Scientist: The target is Carrier domain-containing protein, with this sequence: MNNAEKLKELVLDVLLIDDDQYHVDLNRADVSTWDSLGVVALAVGVHETFDHHMTPDEAVAVQSVRDIVSYLESKGLTFEES

The starting minibinder is: SFRFYSRNFSPRIVRLMRAIVEDFVRRRRAGEPVSDDDLAKAFAEMLKREGPEDPYEIIAAFRELLRELLAQ

Computed backbone of the complex, before any changes:
Amino acid sequence: MNNAEKLKELVLDVLLIDDDQYHVDLNRADVSTWDSLGVVALAVGVHETFDHHMTPDEAVAVQSVRDIVSYLESKGLTFEES
Amino acid sequence: SFRFYSRNFSPRIVRLMRAIVEDFVRRRRAGEPVSDDDLAKAFAEMLKREGPEDPYEIIAAFRELLRELLAQ
Repeated sequence: MNNAEKLKELVLDVLLIDDDQYHVDLNRADVSTWDSLGVVALAVGVHETFDHHMTPDEAVAVQSVRDIVSYLESKGLTFEES
Repeated sequence: SFRFYSRNFSPRIVRLMRAIVEDFVRRRRAGEPVSDDDLAKAFAEMLKREGPEDPYEIIAAFRELLRELLAQ
């Protein structure tokens, strides 16, 4: 799977949302399962999936899926639209 | 419930989770300016330090403990 597909799968699994709810601008404010513990769970998933440790400050700064994409791009990953 | 979700966790992990949640709830009820981000950071630090094999089950248990203590 490419990085965008891996990230989508992670987000669906952690936040327990359906495929049709997912989009890259999905915002924490609009997802009830994306509470303080969802933030931690996504950070854990980023480490397990992409081998990058978010610091606690980095994890809480994420407000949307796009913020996770930006973080991973800053670490050298590329995200394709396909 | 927290007891059900945590039945296979080490006593150390259970103690750390309770300490974090109980401190958060106590401070919030006392009117201290603690945020959900403060809770997230404390829990993330505990997971990083302890390195548990199944962090998602611990996260689920933590969510239950928080819900139970806030309902009191």

Every structure and outcome we discuss is predicted by a model, and none is measured.

What happens when the binder takes E45F, Y56K and F62I together?

Colleague: Predicted affinity is far lower. In the starting design, our reference, binder Y56 rests against target V14, A41 and V44 and hydrogen-bonds to the backbone of A41 and G45. Binder F62 touches target L37, while binder E45 only grazes target P56. The variant cannot be placed reliably. A charged lysine probably suits the nonpolar patch poorly, but the three effects cannot be separated.

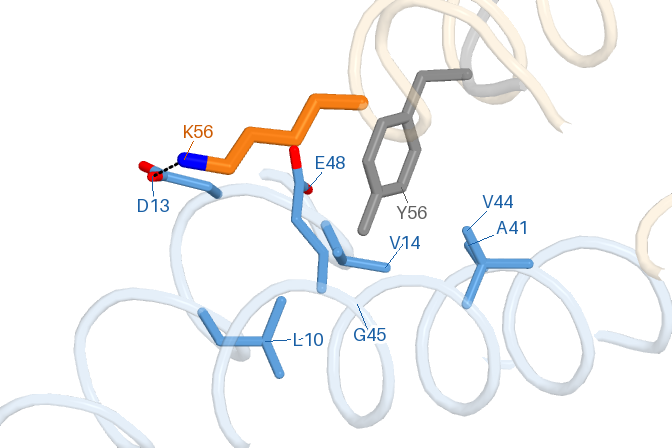
Binder Y56K, with the old side chain in gray and the new in orange, near target V14, A41, V44 and G45 in blue. These views use one predicted model apiece and draw its polar contacts as dashes; the discussion ignores those that don't recur across predictions.

Scientist: What about D36T, in the binder's third helix?

Colleague: It is strongly disfavored by the calculation. Binder D36 only brushes target S36, yet with threonine the model finds no dependable arrangement of the complex. The contacts don't explain this. Threonine branches close to the backbone, which may suit this helical position poorly.

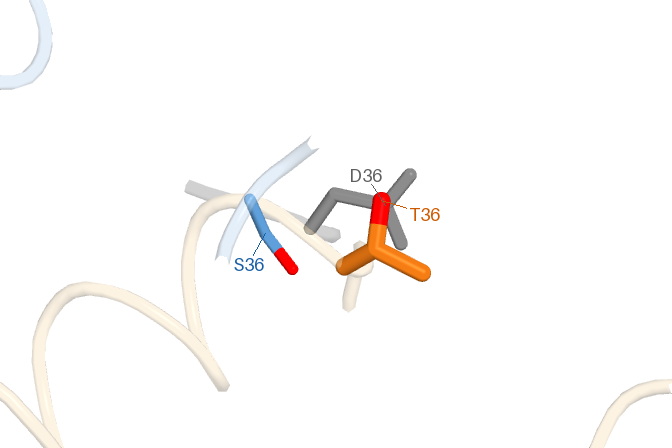
Binder D36T, overlaid on the reference pose, beside target S36.

Scientist: How does K48Q fare, further along that helix?

Colleague: The modelled interaction gets much stronger, and this variant becomes the reference. Binder K48 has no lasting contact, whereas Q48 hydrogen-bonds to the backbone of target M54. Loops often leave backbone groups available to a partner, and the shorter, neutral amide seems well placed to use one here.

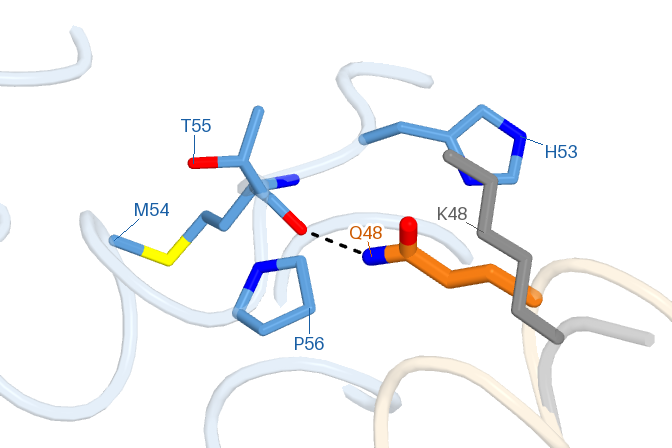
Binder K48Q beside target H53, M54, T55 and P56.

Scientist: And A44Q, one turn back?

Colleague: That variant is superior by the score, so the reference now carries both glutamines. Binder A44 sits against target V40 and P56. Glutamine keeps those contacts and adds its own hydrogen bond to the backbone of target M54. Its longer reach is the likely advantage.

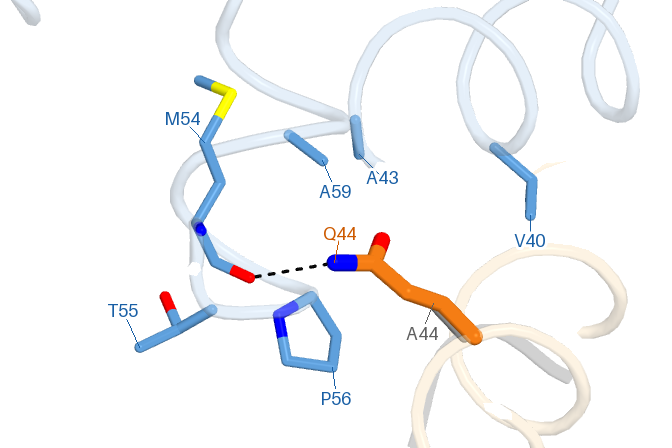
Binder A44Q among target V40, A43, M54 and P56.

Scientist: What does Y56R do in the binder's fourth helix?

Colleague: It makes predicted affinity much lower. Arginine forms salt bridges with target D13 and E48, but gives up the tyrosine's backbone hydrogen bonds and its packing against target V14, A41 and V44. Charge pairing apparently cannot replace a ring covering that nonpolar surface. The reference keeps tyrosine.

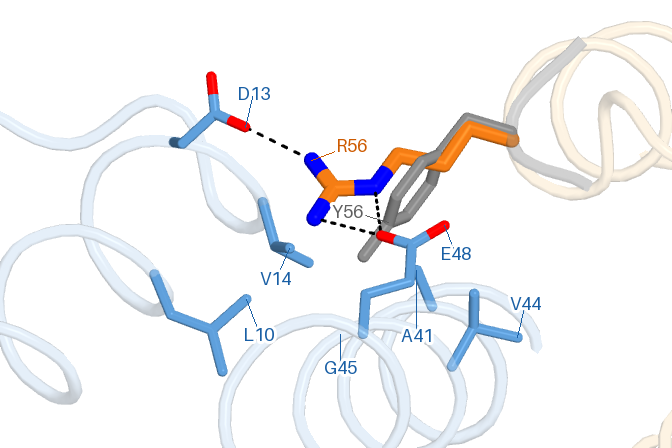
Binder Y56R with target D13, V14, A41, V44 and E48.

Scientist: Suppose the mutation is R63V.

Colleague: The result is far inferior by the score. Binder R63 does two jobs: its charged tip pairs with target D35, and it also lies against target L37. The variant has no trustworthy placement, but valine is short and uncharged, so losing the salt bridge is a plausible cause.

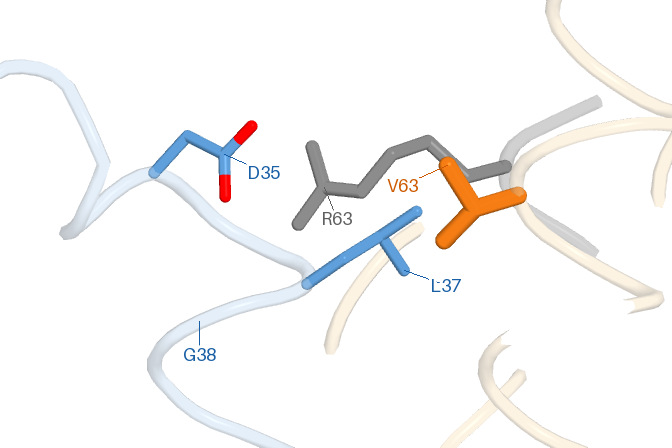
Binder R63V, superimposed on the reference pose, near target D35, L37 and G38.

Scientist: What comes of F43Y, which adds a hydroxyl?

Colleague: The modelled interaction gets much weaker. Binder F43, on the third helix, contacts target L37 and V40, and tyrosine retains only V40. Binder Y56 also loses its hydrogen bond to target A41. The polar hydroxyl may be hard to accommodate beside these hydrophobic side chains, shifting the fit.

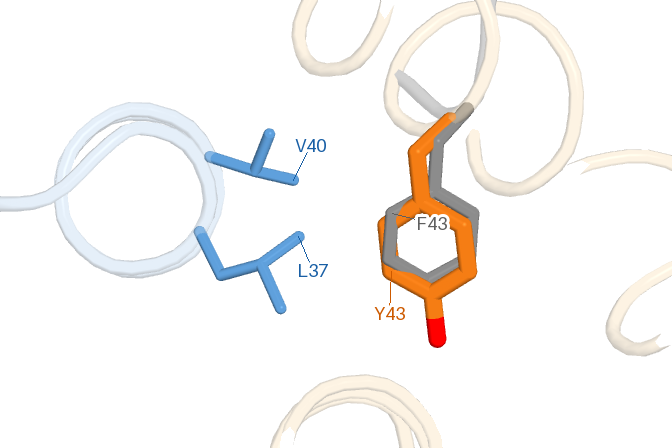
Binder F43Y next to target L37 and V40.

Scientist: Back at binder position 63, how does R63L compare?

Colleague: The calculation heavily disfavors it, and again the complex has no reliable geometry. Leucine could in principle lie against target L37, but it cannot pair with target D35 as arginine does. Together with valine, this suggests that a hydrophobic side chain alone is insufficient here.

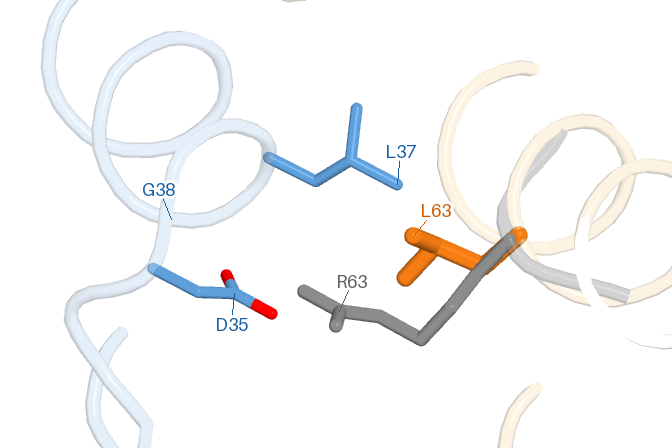
Binder R63L, laid over the reference pose, with target D35, L37 and G38.

Scientist: And E45L?

Colleague: Predicted affinity is about the same, so the reference stands. Glutamate and leucine both just skim target P56 from the binder's third helix. With so little surface engaged, the extra hydrophobicity probably has little to act on.

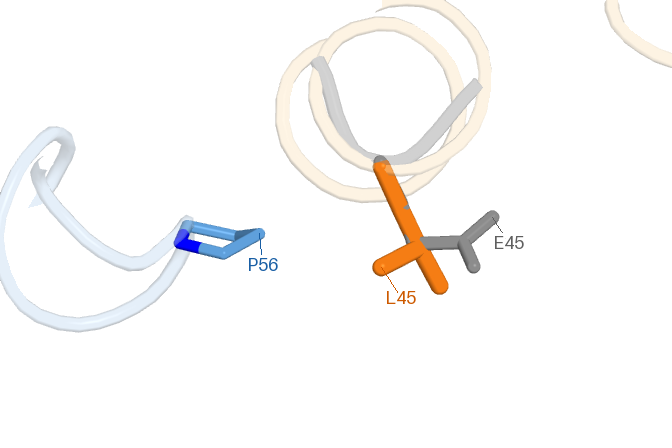
Binder E45L near target P56.

Scientist: What happens with Y56F, which removes a hydroxyl?

Colleague: It is roughly level by the score and isn't carried forward. Phenylalanine still covers target A41 and V44, though the V14 contact and the backbone hydrogen bonds disappear. Elsewhere, binder I59 gains contact with target V44, and binder K41 with target D57. Set beside the arginine variant, this suggests that the ring matters more than the hydroxyl.

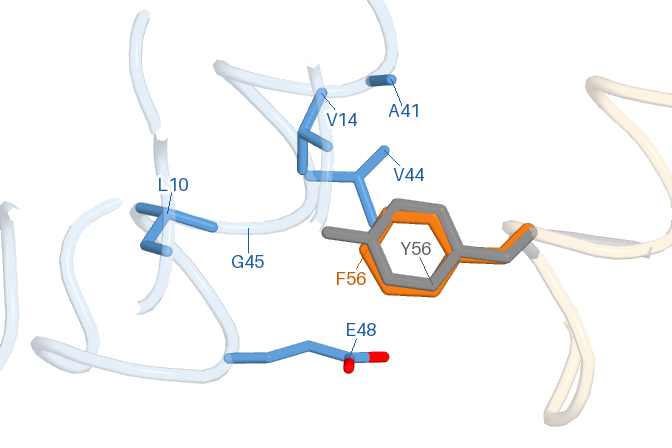
Binder Y56F among target V14, A41, V44 and G45.

Scientist: How about F43L?

Colleague: The modelled interaction hardly changes in strength, and the reference keeps F43. Leucine holds on to target V40 but loses L37. Binder K41 and E45 gain packing against target D57 and P56 respectively, while binder D37 loses its salt bridge to target R28. Since leucine and tyrosine both let go of target L37, that loss alone is unlikely to explain the tyrosine result. Polarity or added length fits better.

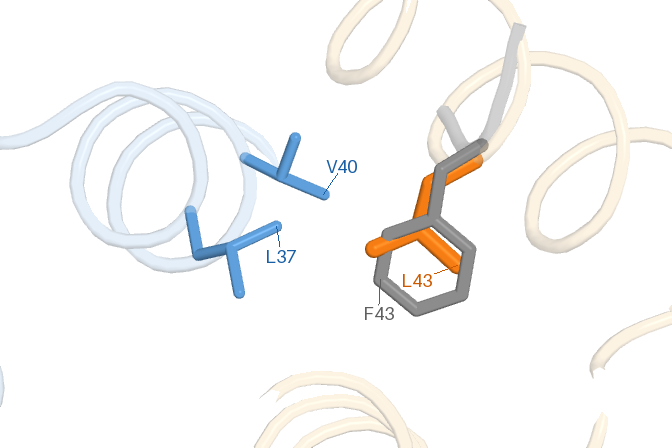
Binder F43L beside target L37 and V40.

Scientist: What if D36T, Q44M and P55W come together?

Colleague: Predicted affinity drops a long way. Binder M44 touches target V40, A43, P56 and A59, but lacks the glutamine's bond to target M54. Binder W55 meets target V44 as proline does, binder T36 only grazes target R28 and S36, and binder Y56 loses its bond to target A41. D36T is a suspect because it is costly alone, so this says little about the other two mutations.

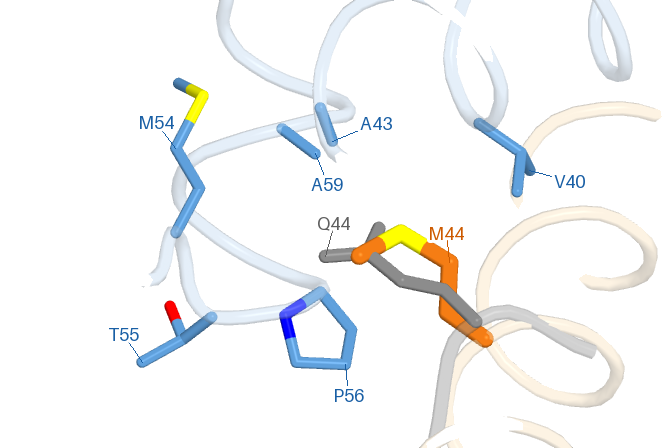
Binder Q44M with target V40, A43, M54, P56 and A59.

Scientist: What is the effect of R63E?

Colleague: It is far inferior by the score. Glutamate still lies against target L37, but puts a negative charge near target D35, where arginine makes a salt bridge. Repulsion probably contributes. All three replacements at this position point to the value of a positive charge that can reach that aspartate.

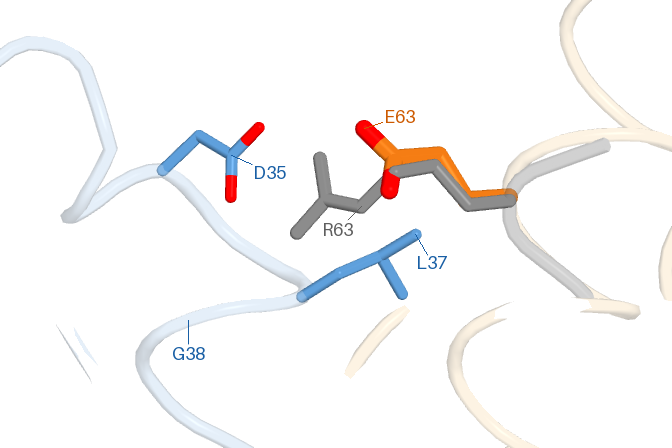
Binder R63E near target D35, L37 and G38.

Scientist: And D36S?

Colleague: The calculation has no real preference, so aspartate stays. Either binder residue makes only glancing contact with target S36. The negative charge therefore looks dispensable. Serine also has threonine's hydroxyl without its branch, which supports the idea that shape is the trouble with D36T.

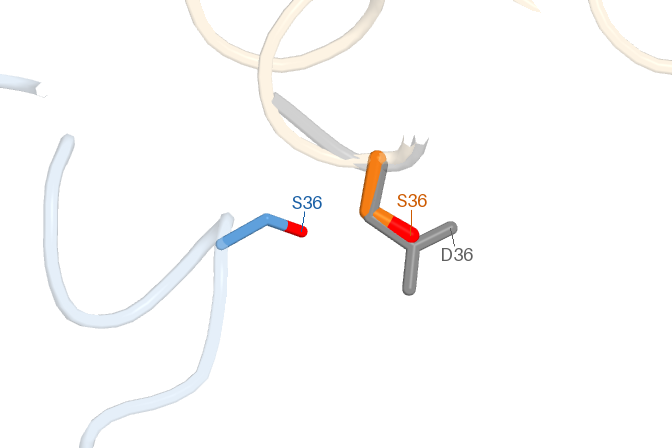
Binder D36S opposite target S36.

Scientist: How do Q44L, D54N and L69A do as a set?

Colleague: Predicted affinity is higher, and all three enter the reference. Binder L44 nestles against target V40 and A43, giving up the glutamine's contact with target P56 and its bond to target M54. Binder I59 also reaches target V44. Binder positions 54, in a loop, and 69, in the fourth helix, make no persistent contact before or after. Leucine's fit to the nonpolar target helix may be responsible, but no variant isolates it.

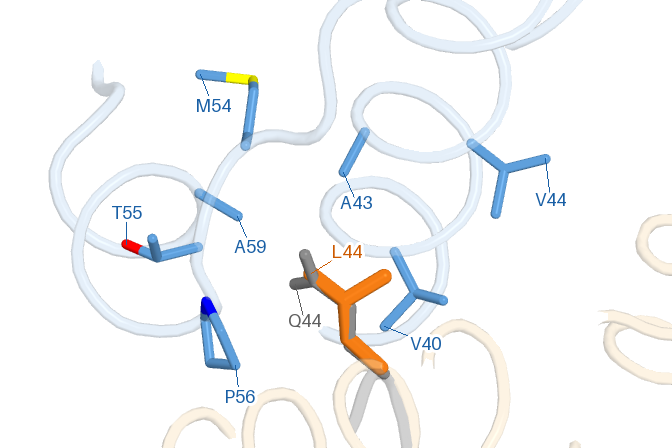
Binder Q44L among target V40, A43, V44, M54 and P56.

Scientist: From that reference, what about N8P, D36N and F43L?

Colleague: The modelled interaction becomes far weaker. Binder loop position 8 stays out of contact, the backbone of binder N36 hydrogen-bonds to target S36, and binder L43 again keeps target V40 but loses L37. Other contacts appear, including a bond from binder Q48 to target H53, but binder Y56 loses its packing on target A41 and its backbone bonds. That disturbance may matter, although it cannot be assigned to one mutation. F43L alone is neutral in the previous reference.

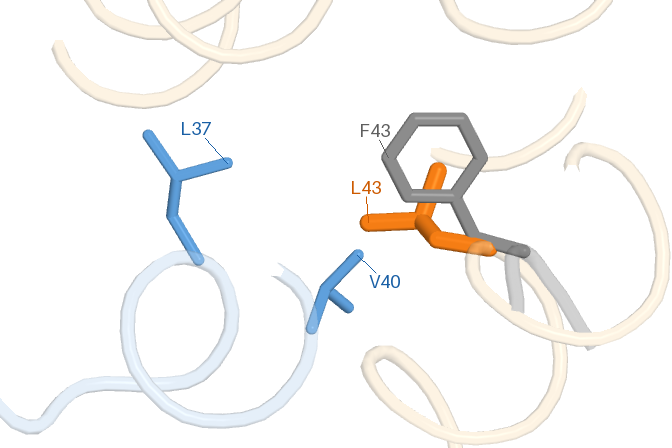
Binder F43L with target L37 and V40.

Scientist: What do D37G, A40E and I59R give?

Colleague: They are strongly disfavored by the calculation. In the reference, binder D37 pairs with target R28 and touches V60, binder A40 sits against target S36, and binder I59 covers target V40, A41 and V44. The variant's placement is too uncertain to read contacts from. Glycine could loosen the helix, glutamate could crowd a small space, and arginine would bring charge to a hydrophobic patch. Any of these might contribute.

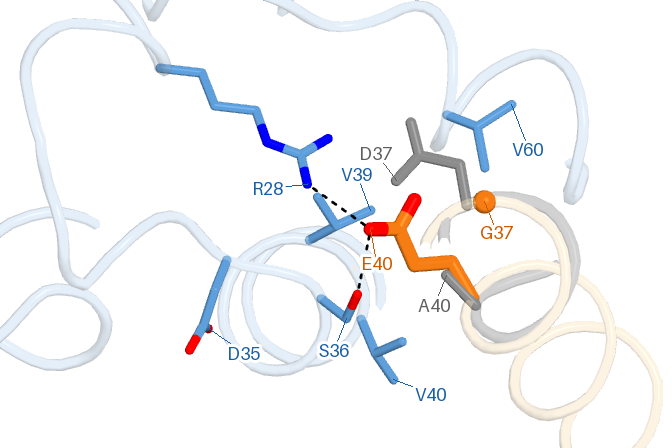
Binder A40E and D37G near target R28, S36, V39 and V60.

Scientist: And the combination of D36P, Q48A and I59A?

Colleague: By the score, it is greatly inferior. Binder A48 cannot make the glutamine's bond to target M54, and binder A59 merely brushes target L37 and V40, where isoleucine spans V40, A41 and V44. Binder P36 remains marginal to the interface, and binder F43 loses target L37. Some new packing by binder L44 and Y56 apparently fails to compensate. Trimming two contact side chains is a plausible cause, though proline may also disturb the helix.

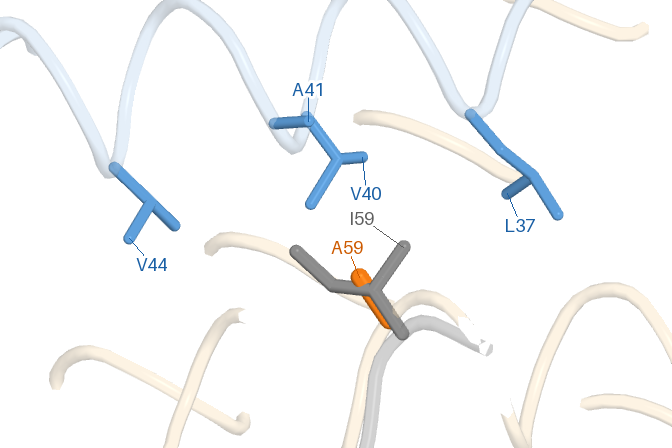
Binder I59A beside target L37, V40, A41 and V44.

Scientist: What happens with A40Q, K41N and E45L?

Colleague: Predicted affinity is much lower. Binder Q40 adds target V39 to its contact with S36. However, binder K41 lies along target P56, D57 and V60 and pairs with D57, whereas asparagine retains only P56. The salt bridge from binder D37 to target R28 goes too, and binder L45 has no lasting contact. E45L is neutral alone in an earlier reference, so suspicion falls on the other two mutations without separating them.

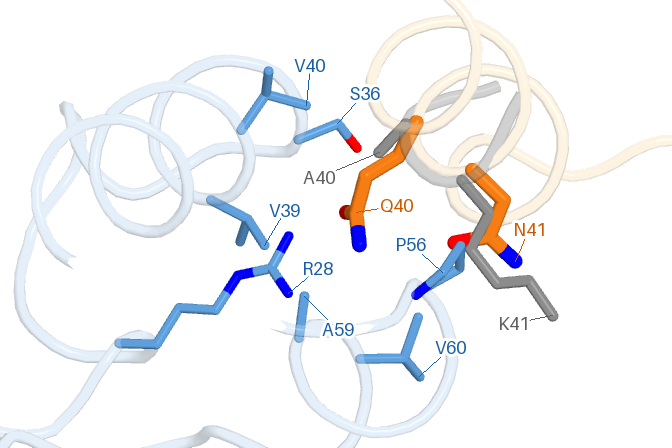
Binder A40Q and K41N with target R28, S36, V39, P56 and V60.

Scientist: Which design comes out best overall?

Colleague: The one carrying A44L, K48Q, D54N and L69A relative to the start. It is far superior to the start by the score, and its interface is predicted with confidence.

Its sequence is: SFRFYSRNFSPRIVRLMRAIVEDFVRRRRAGEPVSDDDLAKAFLEMLQREGPENPYEIIAAFRELLREALAQ

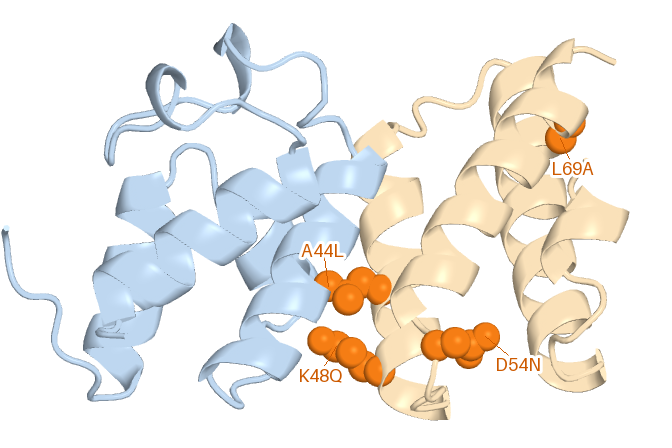
The whole final complex, with the target in pale blue, the binder in pale orange and the side chains that differ from the start as orange spheres.

Scientist: So what does this target want from a binder?

Colleague: The predictions favor nonpolar cover for target L37, V40, A41, A43 and V44, supplied by binder F43, L44, P55, Y56, I59 and F62. Binder position 56 does best with an aromatic ring, either tyrosine or phenylalanine. Position 43 takes phenylalanine or, as a lone mutation, leucine. At position 44, glutamine is favored over alanine, and leucine is favored further in the company of D54N and L69A.

Around that patch, they favor well-matched polar partners: binder Q48 for the backbone of target M54, and binder R63 for target D35. The salt bridges from binder K41 to target D57 and from binder D37 to target R28 are present in the best design, but their value is less certain.

The predictions argue against charge at binder position 56, tyrosine at 43, threonine at 36, and a nonpolar or acidic residue at 63. Shrinking or charging binder I59 also looks risky, though that evidence comes only from combined mutations.